This lesson concerns the bacillithiol system protein YtxJ from *Pedobacter suwonensis*; the chain shown may be a single domain of it. Bacillithiol is a small thiol that some bacteria use much as others use glutathione.

Target sequence: MDLILKEDAEETNPTISNLHIQVICRTLLSCNCYSVNHIINIMTWVNLTSMEQLDEIKNASGFSLIFKHSTRCSISLMAKKNFEFDWDVIPSETKLYFLDLISYRDISNQIAEVFQVAHQSPQILLIKNGDCVLEASHSDISADEVAEVIAA

The binder was a 93-residue minibinder whose second and third helices, with the loop between them, faced the target.

Starting binder sequence: EDEKRRFLREYSSELREIFREHEDELDEAEIEFVEFFGDQAFDDDDDIDEILSFFERQMGKMIRRAARRGRRRLLRALARLFRRFRRARRRLQ

The target site is mostly helical. I75, L77, M78, A79 and F85 offer hydrophobic surface, while S74, K81, N82, D86 and D144 offer polar or charged partners. H138 and S139 lie in a loop alongside. The structures and the verdicts on binding are all computed estimates of interface quality, and no experiment stands behind them.

Each variant below was built on the running best, which at first was the starting binder.

## Variant 1: positions 37, 46, 50 and 54

The substitutions were F to L at position 37, D to E at position 46, E to F at position 50 and F to Y at position 54. Together they were predicted to impair binding severely, so the running best stood. In it, binder F37 packed on target M78, D46 in the loop hydrogen-bonded to S74, and E50 lay against I75. F54, on helix 3, covered I75, M78, A79, N82, H138 and S139. No reliable pose was modelled for the variant, so its new contacts cannot be read. One possible reason is that tyrosine brought a polar hydroxyl to the largely hydrophobic patch under position 54.

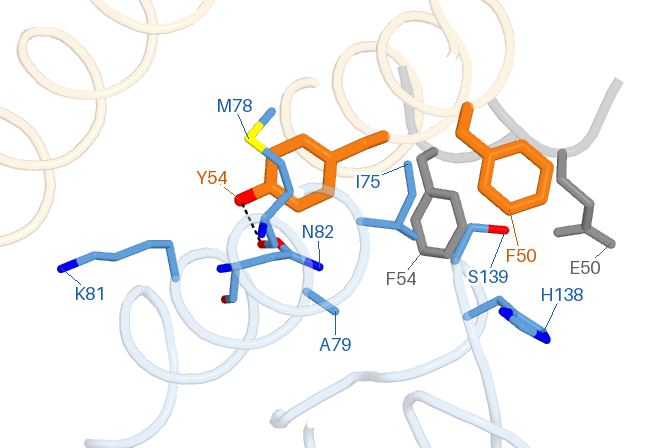
Variant 1, with the old side chains in gray, the new ones (F to Y at position 54, E to F at position 50) in orange and target residues I75, M78, A79, K81, N82, H138 and S139 in blue. Here and below, any dashes link polar atoms that lie close in one sampled model; a bond that most other predictions lack is treated as absent in the text.

## Variant 2: positions 7, 30, 60 and 61

Here F became L at position 7, E became A at position 30, G became R at position 60 and K became N at position 61. The set was predicted to be strongly damaging and was not kept. F7 and G60 had no steady contact with the target, whereas E30 packed on F85. K61 did more: it packed on F85 and D86, formed a salt bridge with D86 and hydrogen-bonded to the backbone of N82. The variant's own pose was too uncertain to interpret, but asparagine has no charge with which to pair with D86, a plausible part of the loss.

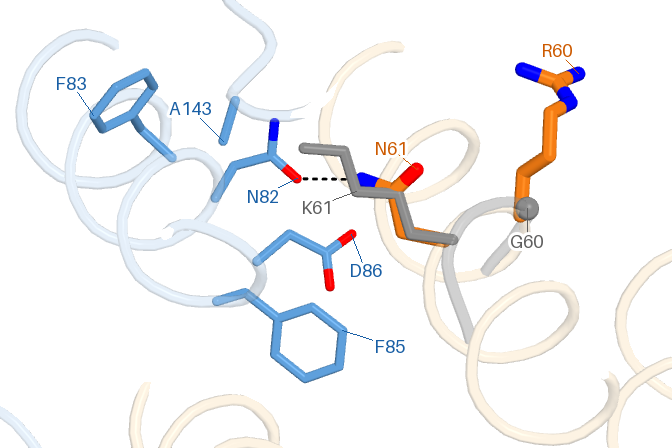
Variant 2, showing K to N at position 61 and G to R at position 60 near target residues N82, F83, F85, D86 and A143.

## Variant 3: positions 46, 47, 53 and 58

This variant carried D to L at position 46, D to G at position 47, S to L at position 53 and Q to Y at position 58. It was predicted to impair binding, though less drastically than the earlier two, and the running best was unchanged. D47 and S53 had only grazed I75 and S139. D46 hydrogen-bonded to S74, and Q58 hydrogen-bonded to N82 while resting on F85. The new interface was not modelled with confidence. Leucine's side chain cannot hydrogen-bond, which may have cost the link to S74.

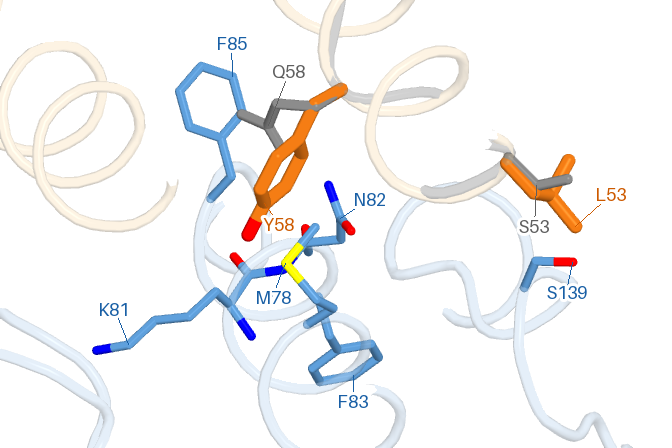
Variant 3 laid onto the earlier design's pose, showing Q to Y at position 58 and S to L at position 53 near target residues M78, K81, N82, F83, F85 and S139.

## Variant 4: positions 37, 40, 50 and 61

The substitutions were F to L at position 37, Q to I at position 40, E to S at position 50 and K to Y at position 61. Binding was predicted to suffer badly, and none was retained. F37 had packed on M78, E50 on I75, and loop residue Q40 had hydrogen-bonded to S74. K61 had paired with D86. The replacement contacts remained unresolved; isoleucine's inability to hydrogen-bond through its side chain may have contributed.

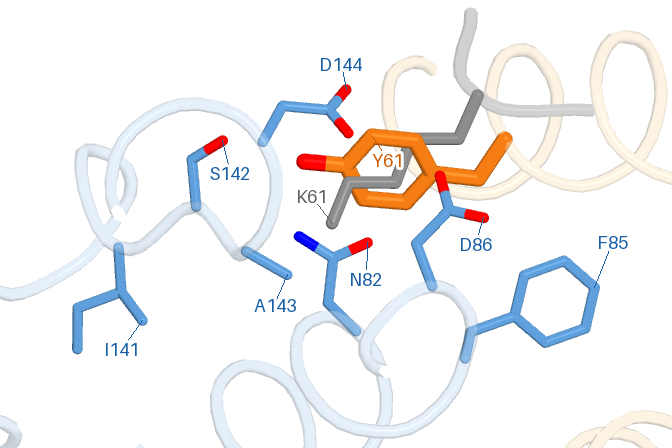
Variant 4, showing K to Y at position 61 near target residues N82, F85, D86, I141, S142, A143 and D144.

## Variant 5: positions 28, 51 and 54

E was changed to D at position 28, I to V at position 51 and F to N at position 54. The combination was predicted to be highly damaging, leaving the running best in place. E28 made no steady contact, I51 packed on I75, and F54 spanned the patch from I75 to S139. No trustworthy pose emerged. Asparagine is smaller and more polar than phenylalanine, so it probably covered I75, M78 and A79 less well.

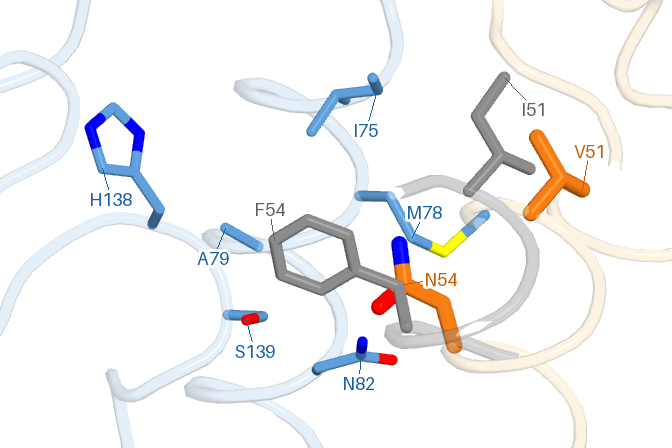
Variant 5, showing F to N at position 54 and I to V at position 51 near target residues I75, M78, A79, N82, H138 and S139.

## Variant 6: positions 46, 61 and 64

This one combined D to L at position 46, K to F at position 61 and R to H at position 64. It was predicted to impair binding by a wide margin and was dropped. All three original residues had polar partners: D46 with S74, K61 with D86 and the N82 backbone, and R64 with D144 through a salt bridge. The model gave no dependable view of what replaced them. Phenylalanine carries no charge to offer D86, a likely handicap.

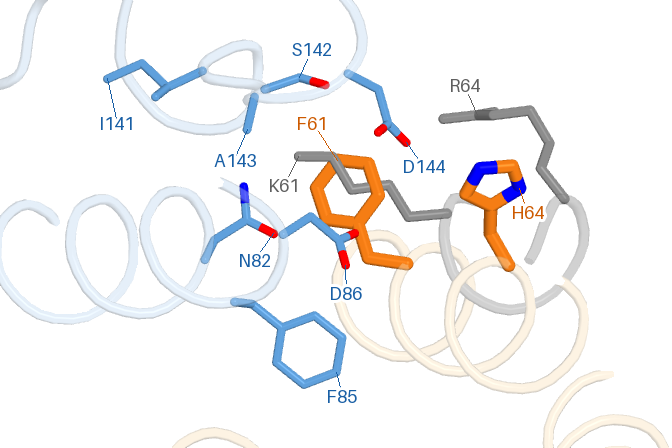
Variant 6, showing K to F at position 61 and R to H at position 64 near target residues N82, F85, D86, I141, S142, A143 and D144.

## Variant 7: positions 29, 30, 57 and 61

A to G at position 29, E to M at position 30, R to K at position 57 and K to E at position 61 were tested together. The result was predicted to be severely damaging, and the running best held. A29 and E30 had packed on F85, and R57 had hydrogen-bonded to the backbone of S139. The variant's contacts were not settled. Glutamate at position 61 reversed the charge facing D86, so repulsion may have replaced attraction.

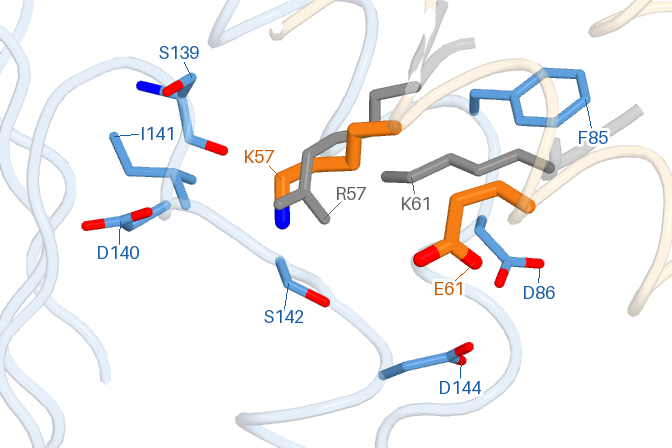
Variant 7, showing K to E at position 61 and R to K at position 57 near target residues F85, D86, S139, D140, I141, S142 and D144.

## Variant 8: positions 50, 55, 61 and 62

The set was E to Q at position 50, F to Y at position 55, K to R at position 61 and M to Q at position 62. It too was predicted to be strongly damaging, so nothing changed in the running best. E50 had packed on I75, F55 had only brushed M78, and M62 had packed on F85. Arginine kept the positive charge at position 61, so charge loss there is no explanation. Polar glutamine against F85 is one candidate, but without a firm pose this stays open.

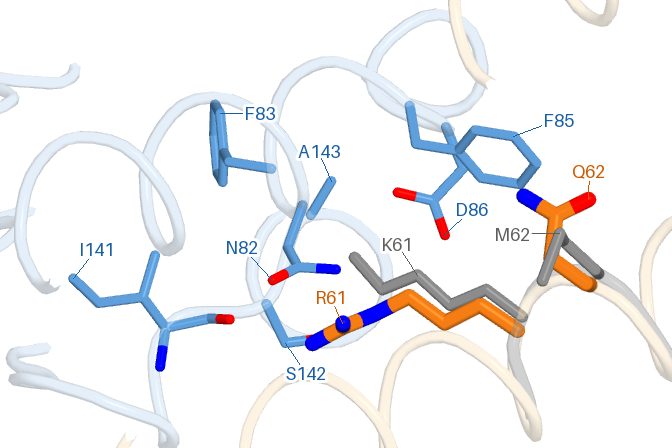
Variant 8 laid onto the earlier design's pose, showing K to R at position 61 and M to Q at position 62 near target residues N82, F83, F85, D86, I141, S142 and A143.

## Variant 9: positions 36, 40, 44 and 54

F became Q at position 36, Q became S at position 40, D became S at position 44 and F became Q at position 54. Binding was predicted to be greatly impaired, and the set was set aside. F36, on helix 2, had packed on L77, M78 and K81; F54 had covered the neighbouring patch; Q40 had hydrogen-bonded to S74; D44 had touched nothing steadily. Although the new pose was unclear, two aromatic residues had given way to polar ones on hydrophobic surface, which probably hurt.

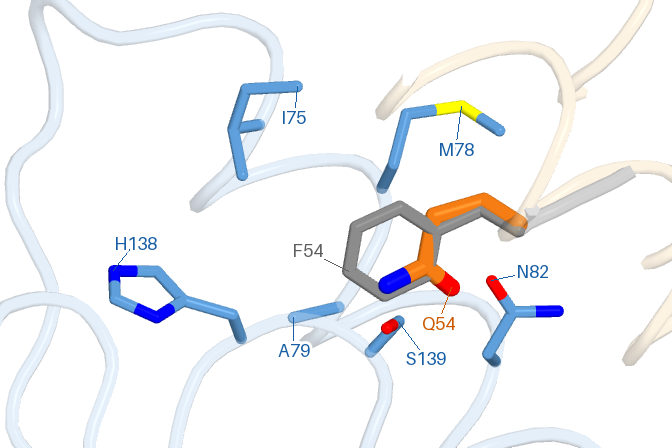
Variant 9 laid onto the earlier design's pose, showing F to Q at position 54 near target residues I75, M78, A79, N82, H138 and S139.

## Variant 10: positions 32, 33, 36 and 64

The substitutions were E to S at position 32, F to I at position 33, F to Y at position 36 and R to K at position 64. They were predicted to be very damaging, and the running best survived. E32 had no steady contact and F33 only a light one with F85, while F36 packed on L77, M78 and K81 and R64 paired with D144. Tyrosine kept the ring and lysine kept the charge. With no reliable pose, the contacts do not explain the size of the loss.

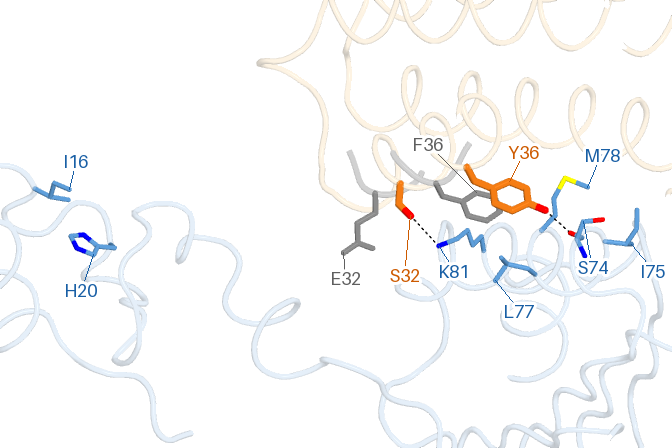
Variant 10, showing F to Y at position 36 and E to S at position 32 near target residues I16, H20, S74, I75, L77, M78 and K81.

## Variant 11: positions 32, 40, 46 and 51

This variant had E to F at position 32, Q to F at position 40, D to H at position 46 and I to Y at position 51. A large loss of binding was predicted, and no substitution was carried forward. Q40 and D46 had both hydrogen-bonded to S74, I51 had packed on I75, and E32 had made no steady contact. The altered interface could not be placed with confidence. Phenylalanine's side chain cannot hydrogen-bond to S74, which may be one cost among several.

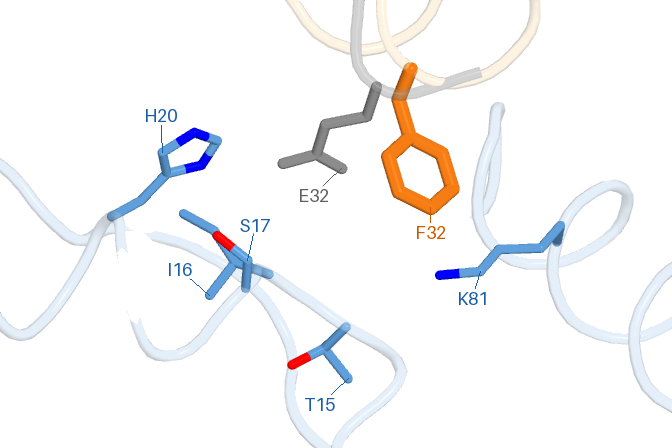
Variant 11 laid onto the earlier design's pose, showing E to F at position 32 near target residues T15, I16, S17, H20 and K81.

## Variant 12: positions 37, 46, 47 and 54

F to L at position 37, D to N at position 46, D to S at position 47 and F to V at position 54 made up this set. It was predicted to impair binding heavily, so the running best remained. The residues replaced were F37 on M78, D46 bonded to S74, D47 lightly touching I75, and the broad contact of F54. Again the modelled pose was not dependable. Valine is much smaller than phenylalanine and may have left part of the patch uncovered.

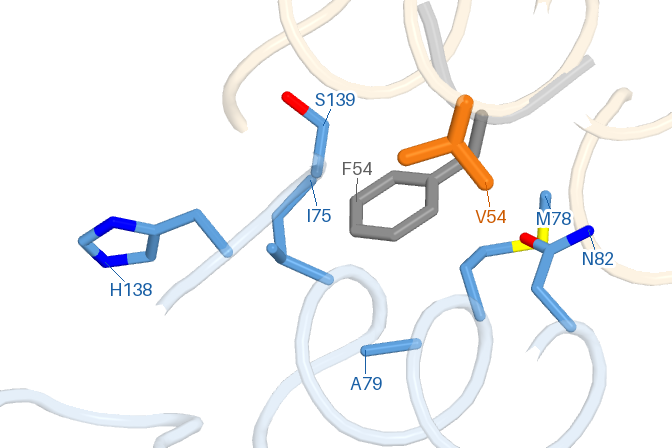
Variant 12 laid onto the earlier design's pose, showing F to V at position 54 near target residues I75, M78, A79, N82, H138 and S139.

## Variant 13: positions 36, 40, 51 and 54

Here the changes were F to H at position 36, Q to E at position 40, I to R at position 51 and F to D at position 54. They were predicted to be profoundly damaging and were discarded. F36, I51 and F54 had together covered I75, L77, M78 and A79, with Q40 bonded to S74 nearby. No clear binding arrangement was found. Charged arginine and aspartate are poor matches for hydrophobic surface, the likeliest reason.

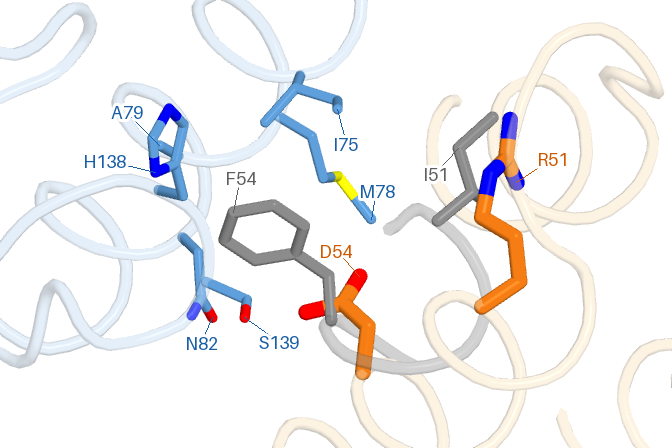
Variant 13, showing F to D at position 54 and I to R at position 51 near target residues I75, M78, A79, N82, H138 and S139.

## Variant 14: positions 28, 36 and 46

E was replaced by S at position 28, F by D at position 36 and D by I at position 46. Binding was predicted to be much impaired, and the running best was kept. E28 had no steady partner, F36 packed on L77, M78 and K81, and D46 hydrogen-bonded to S74. The new contacts were indeterminate. Small, charged aspartate probably covers L77 and M78 far less well than phenylalanine.

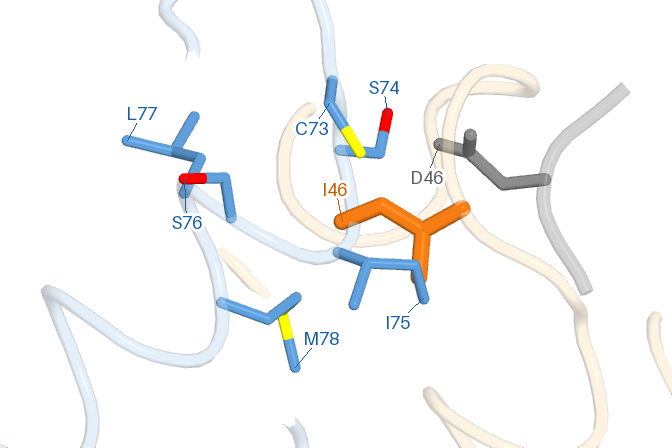
Variant 14 laid onto the earlier design's pose, showing D to I at position 46 near target residues C73, S74, I75, S76, L77 and M78.

## Variant 15: positions 37, 58 and 62

The substitutions were F to Y at position 37, Q to A at position 58 and M to L at position 62. The trio was predicted to be strongly advantageous; all three were carried forward into a new running best. Y37 still packed on M78 and added a hydrogen bond to N82. A58 gave up glutamine's bond to N82 and its packing on F85, while L62 stayed on F85. The pose shifted: F33 now packed on K81 and N82, and E50 hydrogen-bonded to H138, but K61 lost its bond to the N82 backbone. Tyrosine's hydroxyl, absent from phenylalanine, may have helped, though the three effects cannot be separated.

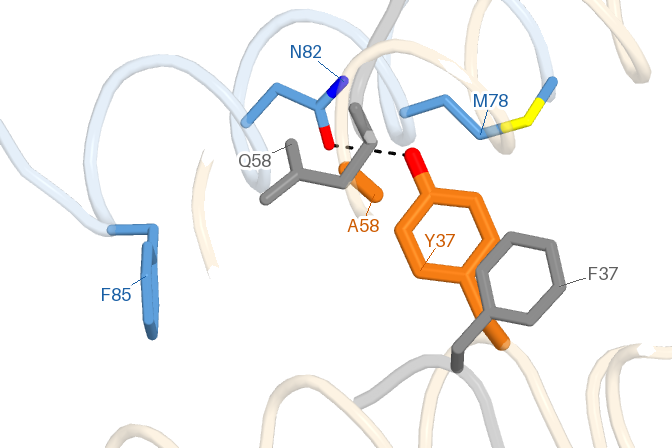
Variant 15, showing F to Y at position 37 and Q to A at position 58 near target residues M78, N82 and F85.

## Variant 16: positions 8, 29, 54 and 60

Built on that design, this variant carried L to F at position 8, A to E at position 29, F to L at position 54 and G to E at position 60. It was predicted to improve binding plainly, and all four substitutions joined the running best. Positions 8 and 60 had no steady target contact before or after, and position 29 only grazed F85. L54 kept its packing on I75, M78, A79 and S139 and its backbone hydrogen bond to N82, but lost H138. E50 exchanged its bond to H138 for bonds to S139 and its backbone, and Q40 now packed on M78. Leucine may suit the patch by staying hydrophobic with less bulk, but the set does not isolate it.

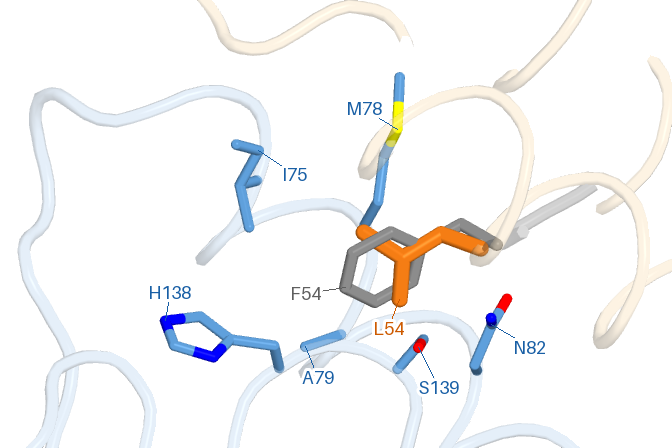
Variant 16, showing F to L at position 54 near target residues I75, M78, A79, N82, H138 and S139.

## Variant 17: positions 29, 32 and 54

The changes were E to S at position 29, E to Y at position 32 and L to W at position 54. They were predicted to be severely damaging, so the running best did not move. S29 grazed F85 just as E29 had. E32 had formed a salt bridge with K81, which Y32 merely touched. W54 gained packing on N82, H138 and I141 but lost I75, and E50 traded its bonds to S139 for one to H138. Uncharged tyrosine could not replace the salt bridge, a probable cost; W54's wider contact evidently did not compensate.

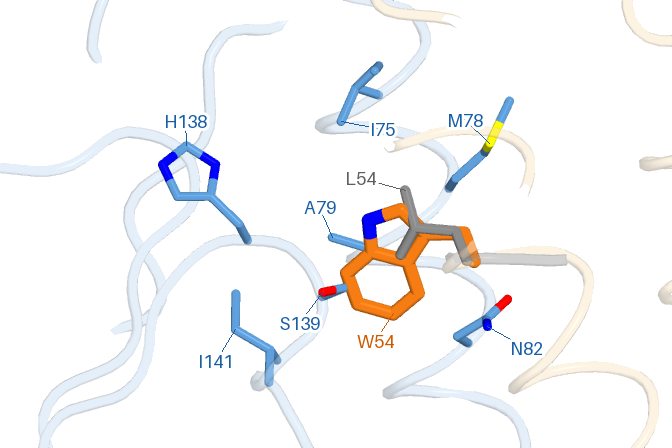
Variant 17 with the old binder laid onto the new pose, showing L to W at position 54 near target residues I75, M78, A79, N82, H138, S139 and I141.

## Variant 18: positions 46, 47, 53 and 57

D to S at position 46, D to S at position 47, S to A at position 53 and R to P at position 57 were introduced together. The set was predicted to impair binding to a plain but not extreme degree, and it was not adopted. S46 packed on I75 instead of hydrogen-bonding to S74. P57 only touched N82, where R57 had bonded to the S139 backbone, and E50 lost its contacts with H138 and S139. S47 and A53 stayed as marginal as before. D44 gained a bond to the S74 backbone and R64 a salt bridge with D86, yet these did not offset the losses. Proline's side chain cannot hydrogen-bond, which probably accounts for part of them.

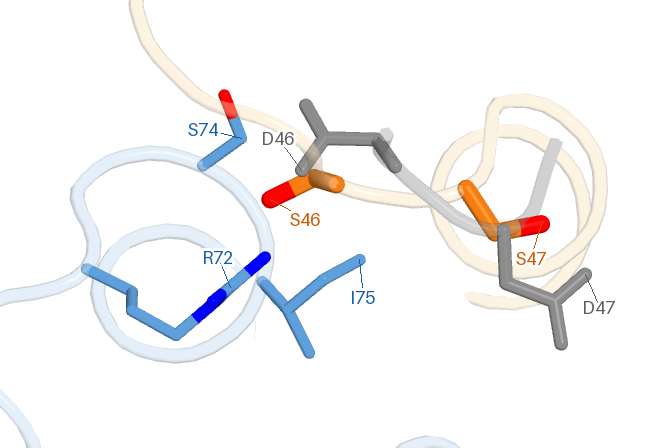
Variant 18, showing D to S at positions 46 and 47 near target residues R72, S74 and I75.

## The best design

The overall best was variant 16, predicted to bind far better than the starting binder. It differs by L8F, A29E, F37Y, F54L, Q58A, G60E and M62L.

Final binder sequence: EDEKRRFFREYSSELREIFREHEDELDEEEIEFVEFYGDQAFDDDDDIDEILSLFERAMEKLIRRAARRGRRRLLRALARLFRRFRRARRRLQ

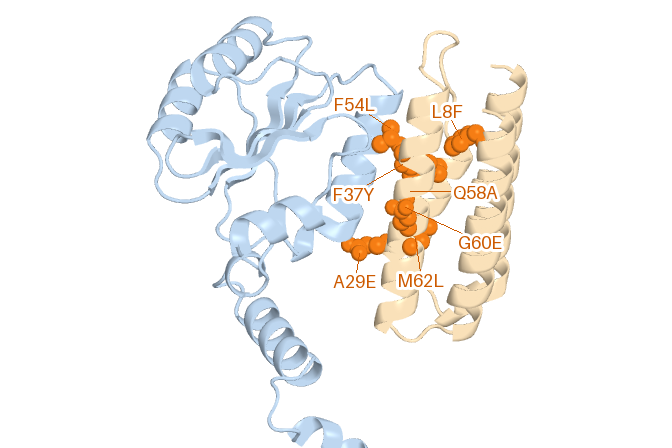
The whole final complex, with the target in pale blue, the binder in pale orange and the side chains that differ from the start as orange spheres.

## What this target wants from a binder

The predictions favor a hydrophobic core on the binder that covers I75, L77, M78, A79 and F85 of the target. Position 54 seems to want a medium-sized hydrophobic residue: leucine came with a gain, while polar, charged, smaller valine and larger tryptophan replacements all came in failing sets. F36 is best left alone, as every set that changed it failed. Position 37 favors tyrosine, which reaches both M78 and N82, and position 62 favors leucine over glutamine against F85.

Around that core, the predictions favor matched polar partners: D46 for S74, E50 for S139, R57 for the S139 backbone, E32 for K81, K61 for D86 and R64 for D144. No replacement tried at any of these six positions came with a gain. Even K61R and R64K, which keep the charge, sat in failing sets, though their companions may be to blame.

What to avoid, then, is polar or charged side chains over the hydrophobic patch, and substitutions that strip the rim of its partners. Nearly every variant changed several residues at once, so these are leanings for each position, not proofs.